# Mutating a minibinder against a Cyclobacterium oxidoreductase

The target was a molybdopterin-dependent oxidoreductase from Cyclobacterium, or possibly one domain of it.

Target sequence: MVDDLMQMGPEELRIKDKDGNRLTFKGVNLSKVLEKAGAPTSARIRGENLAKYILIHAKDGYQAVFSLTEVDSSFTDAMVLLVFQEDGKPLPPGIGPFRLVVPHEKKQARWVREVIEIEIKSANE

Starting binder: QPPSSTIKIKIVKLKDGTLLILFTFQGNGHIRIRLFKAHSAESLGDNADEIAEVIAEFFREHQYDIDEEDEEILERIEKRLRQ

This is the structural model for those sequences.
Amino acid sequence: MVDDLMQMGPEELRIKDKDGNRLTFKGVNLSKVLEKAGAPTSARIRGENLAKYILIHAKDGYQAVFSLTEVDSSFTDAMVLLVFQEDGKPLPPGIGPFRLVVPHEKKQARWVREVIEIEIKSANE
Amino acid sequence: QPPSSTIKIKIVKLKDGTLLILFTFQGNGHIRIRLFKAHSAESLGDNADEIAEVIAEFFREHQYDIDEEDEEILERIEKRLRQ
Repeated sequence: MVDDLMQMGPEELRIKDKDGNRLTFKGVNLSKVLEKAGAPTSARIRGENLAKYILIHAKDGYQAVFSLTEVDSSFTDAMVLLVFQEDGKPLPPGIGPFRLVVPHEKKQARWVREVIEIEIKSANE
Repeated sequence: QPPSSTIKIKIVKLKDGTLLILFTFQGNGHIRIRLFKAHSAESLGDNADEIAEVIAEFFREHQYDIDEEDEEILERIEKRLRQ
């Protein structure tokens, strides 16, 4: 089943890299990806859902964790972007086809490359 | 009784024509999402075999969990992608 595609536009994020070069990322807000997948978002992040987290899986086995709240616009202005383009081009091998961009963090440890799977799990298991 | 796990496929067409395919496996309060990027909608038919191969690889990774409903879903995906 195809959802209403006109409501899910890609977002652009412009930043400077460590060398001062301007980068433009195009991607989808991770919270919207979760919403389309049926994960708890916004008002549904309450009660037992507050103990749920997001496990990001990369092709090479690298992993990173986010809470449901830290990616949700009801809880934060911060954005986690699931990126599929950099400077108008598809991401290169070894980085794409998807990566995360987490612009509000000082370190890029959670800018996961080669994202292949997103898992929602509960700490209460 | 419905199966304890479900597989859902969502195709999200982005504004620039990019297709984001969300392959969602849900069971026992857990959600797993496999992500695919396809060519623009205009080339969807041209890429059907490639997309079907990636989806089939996902089903093979879960072959012990795949049942008749899952195979039917794969067939619907292949048919839709070939259109």

Every structure and binding outcome here was computed rather than measured.

## The third strand and second helix

The first candidate changed the binder's isoleucine 31 to methionine and arginine 76 to alanine. Ile31, on the third strand, lay against target Ala39 and Ile120 and shared a backbone hydrogen bond with the latter. Arg76, on the second helix, had no steady contact with the target. Predicted binding moved upward from the starting design. Met31 kept the old contacts and added target Gly38. Elsewhere, binder Leu14 reached target Met8, and binder Arg34 traded a hydrogen bond to the backbone of target Ile116 for a salt bridge with target Glu117. The longer, more flexible methionine may have fitted better, but neither mutation was tested alone. Both were carried into the parent, the best design so far, on which the next candidate was built.

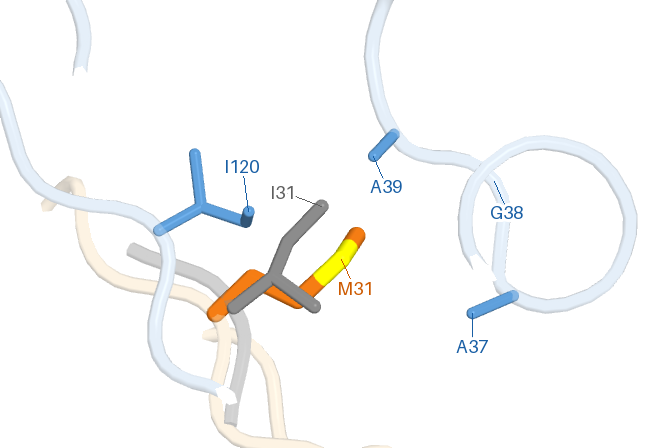
Isoleucine 31 to methionine, with the old side chain gray, the new one orange, and target Ala37, Gly38, Ala39 and Ile120 blue. The close-ups each come from a single predicted structure, whose polar contacts are dashed; the text counts only contacts that most of the models share.

## Side chains across the binder's sheet

Leucine 20 to phenylalanine altered a second-strand residue that rested on target Phe98. This candidate was predicted to bind less tightly than the parent. Phe20 touched target Phe84 as well as Phe98, and binder Lys10 gained a salt bridge with target Asp3. The added contacts did not explain the loss, though the rigid ring may have fitted awkwardly. Leu20 stayed.

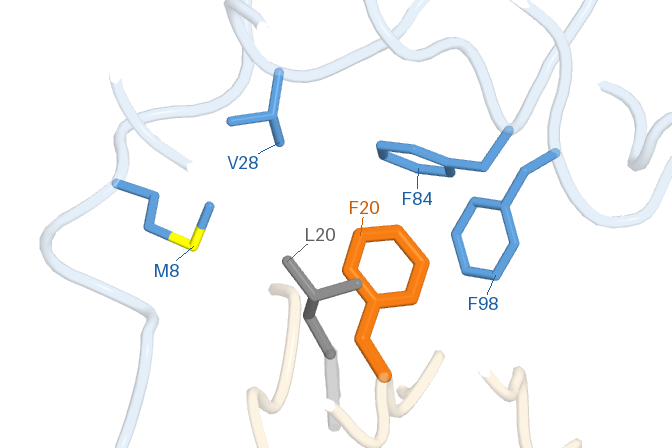
Leucine 20 to phenylalanine, near target Met8, Val28, Phe84 and Phe98.

On the first strand, lysine 10 to threonine replaced a residue that only grazed target Lys36. Modelled binding was essentially unaffected. Thr10 brushed target Asp3 and Lys36, while binder Lys8 gained a hydrogen bond to the backbone of that target lysine. Position 10 probably contributed little with either side chain, and the parent was retained.

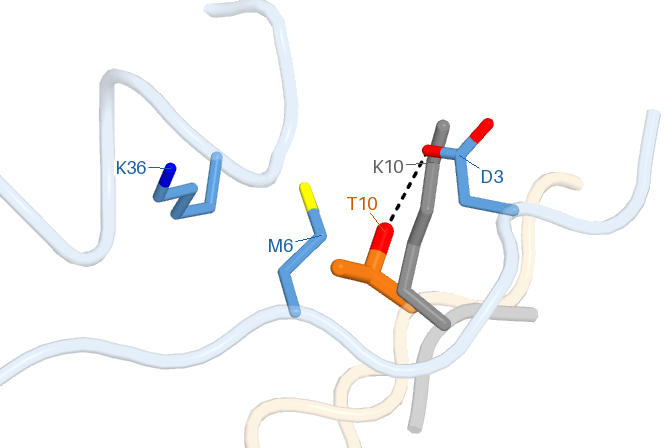
Lysine 10 to threonine, near target Asp3, Met6 and Lys36.

The next candidate paired leucine 20 to valine with lysine 37 to tryptophan. Leu20 contacted target Phe98, and Lys37, on the third strand, lay against target Phe84 and Phe98. The pair was strongly unfavorable for predicted binding and was dropped. No reliable bound arrangement emerged, so new contacts could not be read. Valine may have been too short or tryptophan too bulky, but the effects could not be separated.

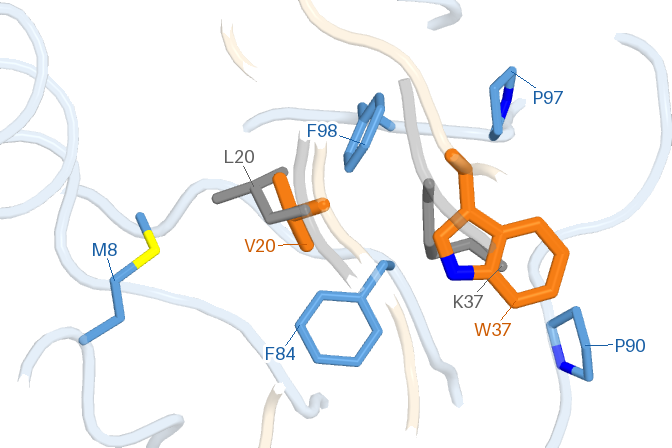
Leucine 20 to valine and lysine 37 to tryptophan, near target Met8, Phe84, Pro90, Pro97 and Phe98.

Leucine 20 to serine then changed that same neighbor of target Phe98 on its own. With serine introduced, the computed complex was far weaker, and the binder could not be placed with confidence. A small hydroxyl-bearing side chain presumably could not cover the nonpolar surface that leucine had covered. The parent stood.

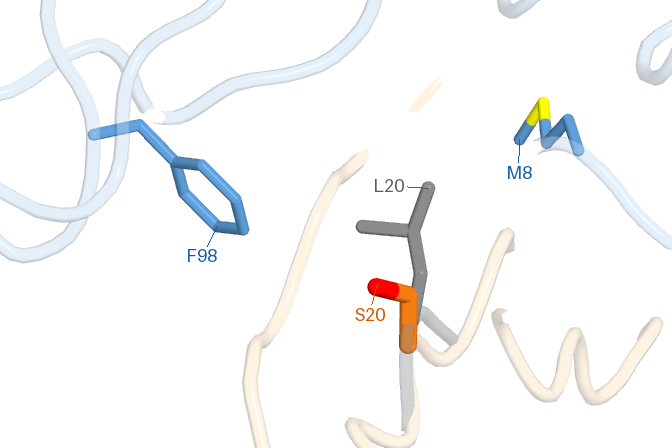
Leucine 20 to serine, laid onto the parent's pose beside target Met8 and Phe98.

## The third strand and neighboring positions

Lysine 15 to serine came together with histidine 30 to valine. Lys15, in a loop, touched target Gly9, while His30, on the third strand, hydrogen-bonded to target Glu125. Predicted binding moved neither up nor down. Ser15 met target Pro10, Val30 met target Glu119 and Lys121, and binder Ile11 reached target Leu5. However, binder Leu14 lost target Met8 and Val28, and binder Asp16 lost its salt bridge with target Lys26. Gains and losses may have cancelled, and neither mutation was kept.

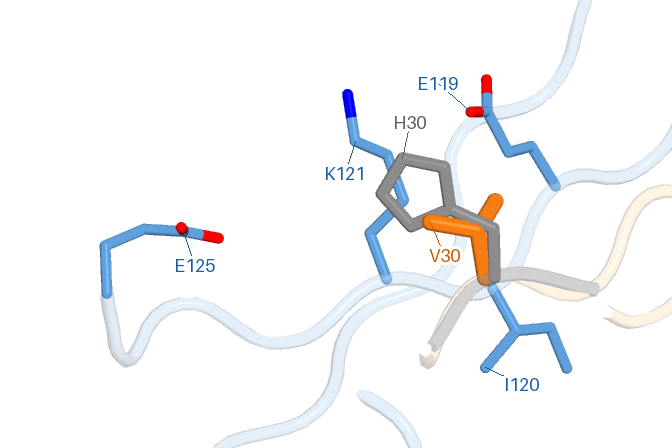
Histidine 30 to valine, near target Glu119, Ile120, Lys121 and Glu125.

Lysine 37 to leucine replaced the side chain lying against target Phe84 and Phe98. This candidate was expected to bind about as tightly as the parent and was not adopted. Leu37 touched the same rings, suggesting that lysine had worked through its hydrocarbon stretch more than its charge.

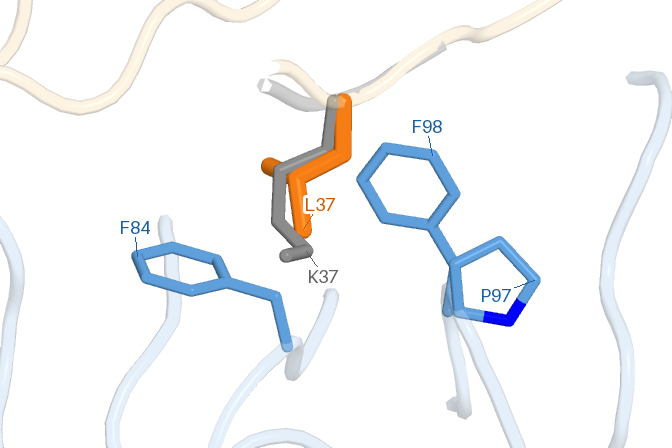
Lysine 37 to leucine, near target Phe84, Pro97 and Phe98.

Arginine 32 to phenylalanine changed a third-strand residue that lay against target Glu117 and Glu119 and formed a salt bridge with Glu117. Predicted binding suffered. Phe32 still touched both glutamates, but the salt bridge was gone. This acidic patch probably preferred a positive partner to a neutral ring, and Arg32 remained.

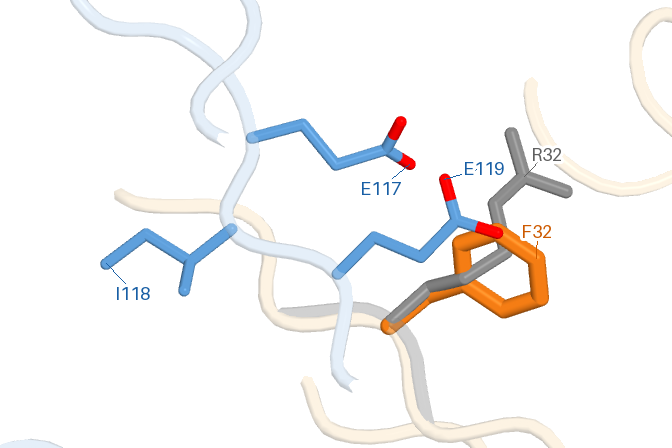
Arginine 32 to phenylalanine, near target Glu117, Ile118 and Glu119.

Another candidate combined leucine 20 to serine with histidine 30 to serine, replacing the partners of target Phe98 and Glu125, respectively. The combination was highly unfavorable for computed binding and was discarded. It gave no trustworthy pose. Because Ser20 alone had done likewise, the effect of Ser30 remained unknown.

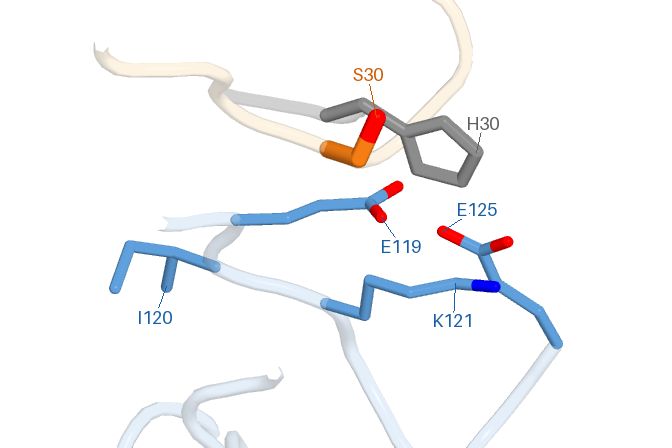
Histidine 30 to serine, near target Glu119, Ile120, Lys121 and Glu125.

Leucine 20 to glutamine put an amide where leucine had met target Phe98. The predicted complex was far weaker, again without a dependable pose, so the parent was kept. Glutamine is much nearer leucine's size than serine is, which suggested that polarity was a problem in its own right.

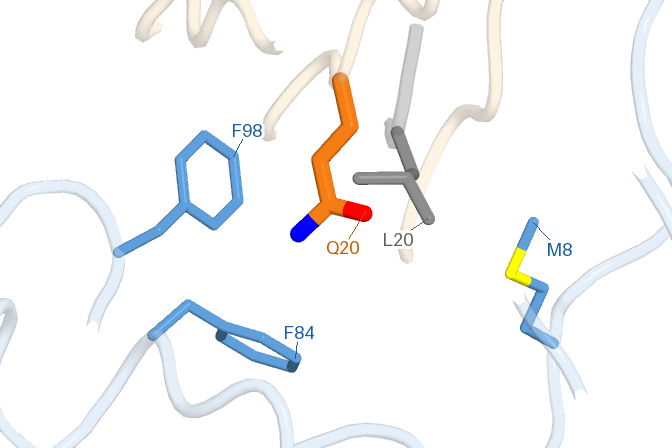
Leucine 20 to glutamine, near target Met8, Phe84 and Phe98.

Glycine 29 to serine added a side chain in the loop before the third strand, where glycine had skimmed target Ile120 and Glu125. In the model, binding held level. Ser29 lay against target Glu125 and hydrogen-bonded to it, but such a bond may gain little over bonds to water. The mutation was left behind.

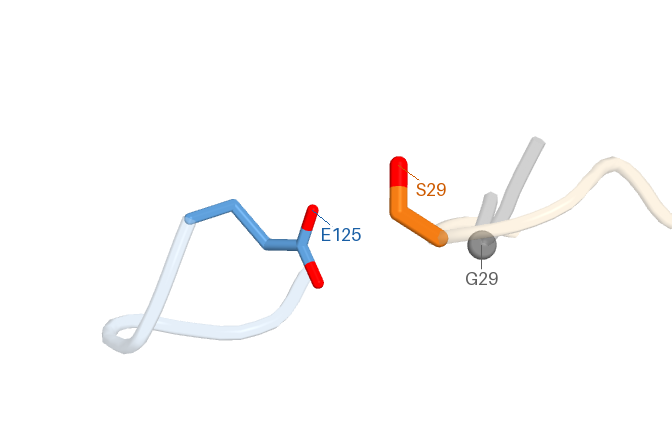
Glycine 29 to serine, beside target Glu125.

## The first two strands and the supporting helix

Lysine 13 to asparagine shortened a first-strand residue that lightly touched target Gln7. The candidate was predicted to bind about as tightly as the parent, which stayed in place. Asn13 grazed target Leu5, binder Lys37 gained target Pro97, and binder Leu14 lost target Met8. Neither side chain at position 13 seemed to contribute much.

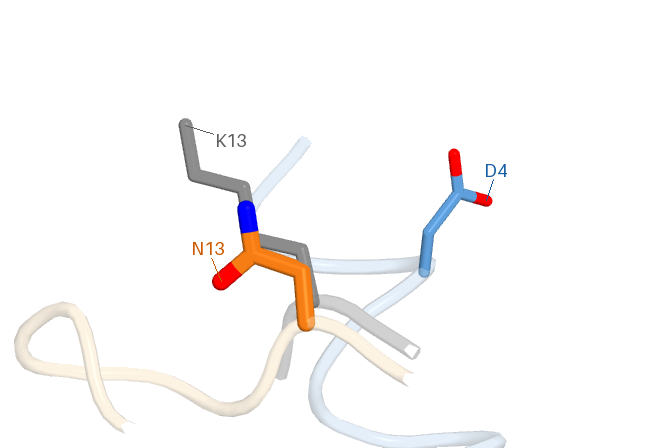
Lysine 13 to asparagine, near target Asp4.

Phenylalanine 23 to valine changed a second-strand residue with no lasting target contact. Predicted binding improved. Val23 also lacked steady contact, but binder Lys15 now touched target Gln7 and formed a backbone hydrogen bond with target Gly9. Valine favors strands and may have helped the sheet and loop settle against the target. This candidate became the parent.

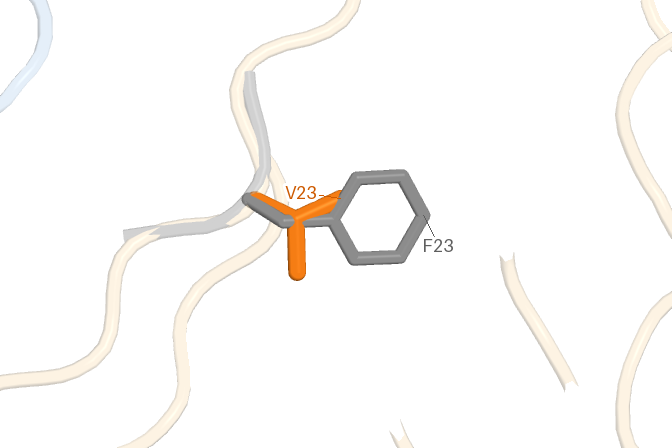
Phenylalanine 23 to valine, with no target residue close enough to draw.

Isoleucine 73 to glutamate introduced a charge on the second helix, where isoleucine had made no consistent target contact. The mutation was favorable for modelled binding and was carried forward. Glu73 made no consistent contact either, though binder Thr24 now rested on target Ala37. The contacts offered little explanation, and the effect may have run through the binder's fold or overall charge.

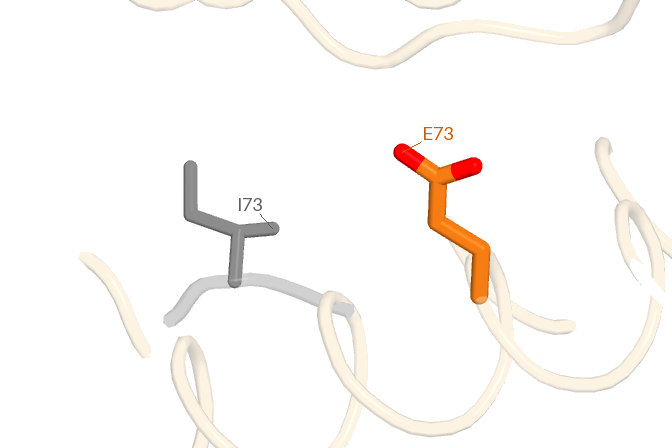
Isoleucine 73 to glutamate, with the old binder laid onto the new pose and no target residue close enough to draw.

Lysine 13 to arginine altered a residue that, in this parent, lay against target Leu5. With arginine introduced, the predicted complex was about as tight as before. Arg13 only brushed target Leu5, Met6, Gln7 and Met8, while binder Leu35 gained a backbone hydrogen bond with target Ile116. As with asparagine, the position appeared tolerant. Lys13 was retained.

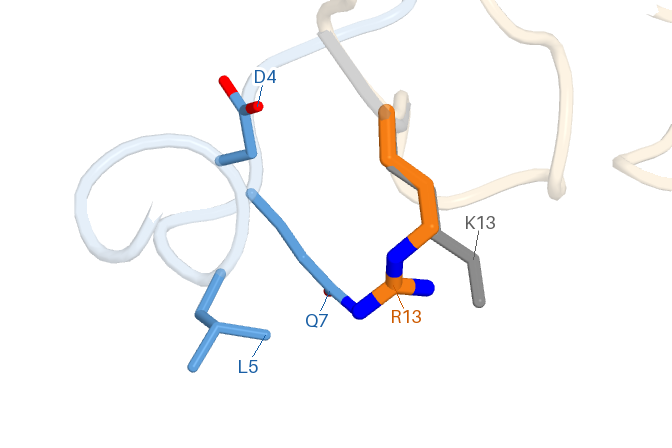
Lysine 13 to arginine, near target Asp4, Leu5 and Gln7.

Leucine 14 to aspartate was paired with lysine 15 to phenylalanine. First-strand Leu14 nestled among target Met8, Pro10, Val28 and Phe84, and Lys15 shared a backbone hydrogen bond with target Gly9. Computed binding moved downward, and the pair was set aside. Asp14 kept only target Phe84, Phe15 touched target Gln7, Gly9 and Pro10 without the hydrogen bond, and binder Asp16 lost target Pro10. New backbone bonds from binder Ile11 and Lys13 to target Met6, and from binder Leu35 to target Ile116, did not compensate. A charge in a nonpolar patch was a plausible cause, although neither mutation was isolated.

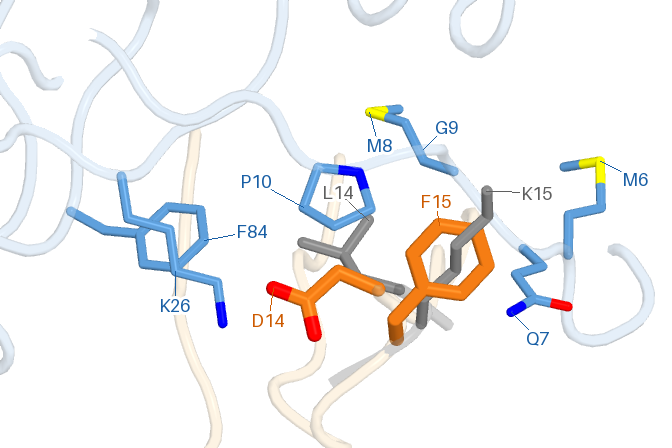
Leucine 14 to aspartate and lysine 15 to phenylalanine, near target Met6 through Pro10, Lys26 and Phe84.

Valine 12 to threonine swapped a methyl for a hydroxyl on a first-strand residue touching target Met8 and Lys36. The candidate was predicted to bind about as tightly as the parent and was not kept. Thr12 held the same contacts, probably because it shares valine's branched shape. Binder Lys10 gained a hydrogen bond to the backbone of target Ala37, while binder Leu14 lost target Pro10.

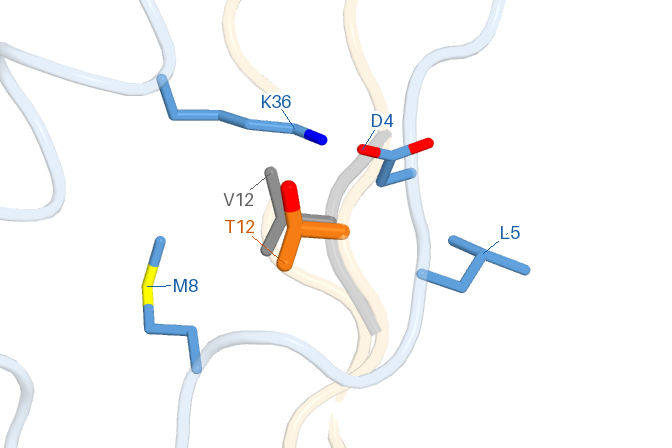
Valine 12 to threonine, near target Asp4, Leu5, Met8 and Lys36.

## The whole interface

The best design carried isoleucine 31 to methionine, arginine 76 to alanine, phenylalanine 23 to valine and isoleucine 73 to glutamate. Its predicted binding was far better than the starting design's, and its interface was modelled with confidence.

Final binder: QPPSSTIKIKIVKLKDGTLLILVTFQGNGHMRIRLFKAHSAESLGDNADEIAEVIAEFFREHQYDIDEEDEEELEAIEKRLRQ

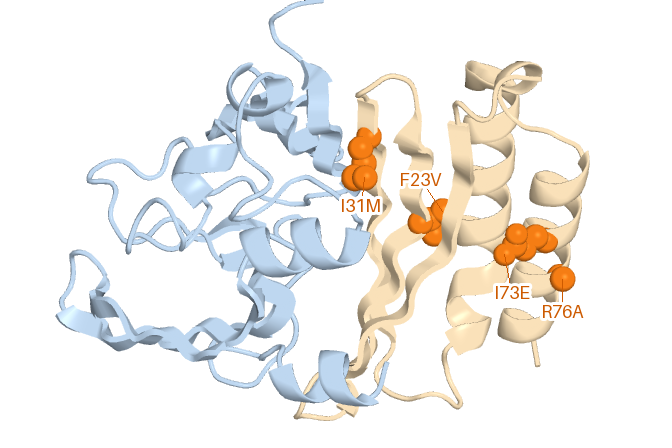
The final complex, with the target pale blue, the binder pale orange, and side chains that differ from the start as orange spheres.

The predictions favored a binder whose third strand paired with the target's, through backbone hydrogen bonds from binder Met31 and Ile33 to target Ile120 and Ile118. Positive side chains suited the adjoining acidic patch, where binder Arg32 and Arg34 formed salt bridges with target Glu117, although only Arg32 was tested. Binder Leu14, Leu20 and the untested Leu35 covered the nonpolar surface around target Val28, Leu82, Phe84 and Phe98, and position 20 appeared to need a hydrophobic side chain of leucine's size and shape.

Binder positions 10, 12, 13, 29 and 37 tolerated the single mutations tried, while Val23 and Glu73 improved predicted binding without steady target contacts. The predictions argued against polar residues or phenylalanine at position 20, against trading Arg32 for a neutral ring and, less certainly, against a charge at position 14.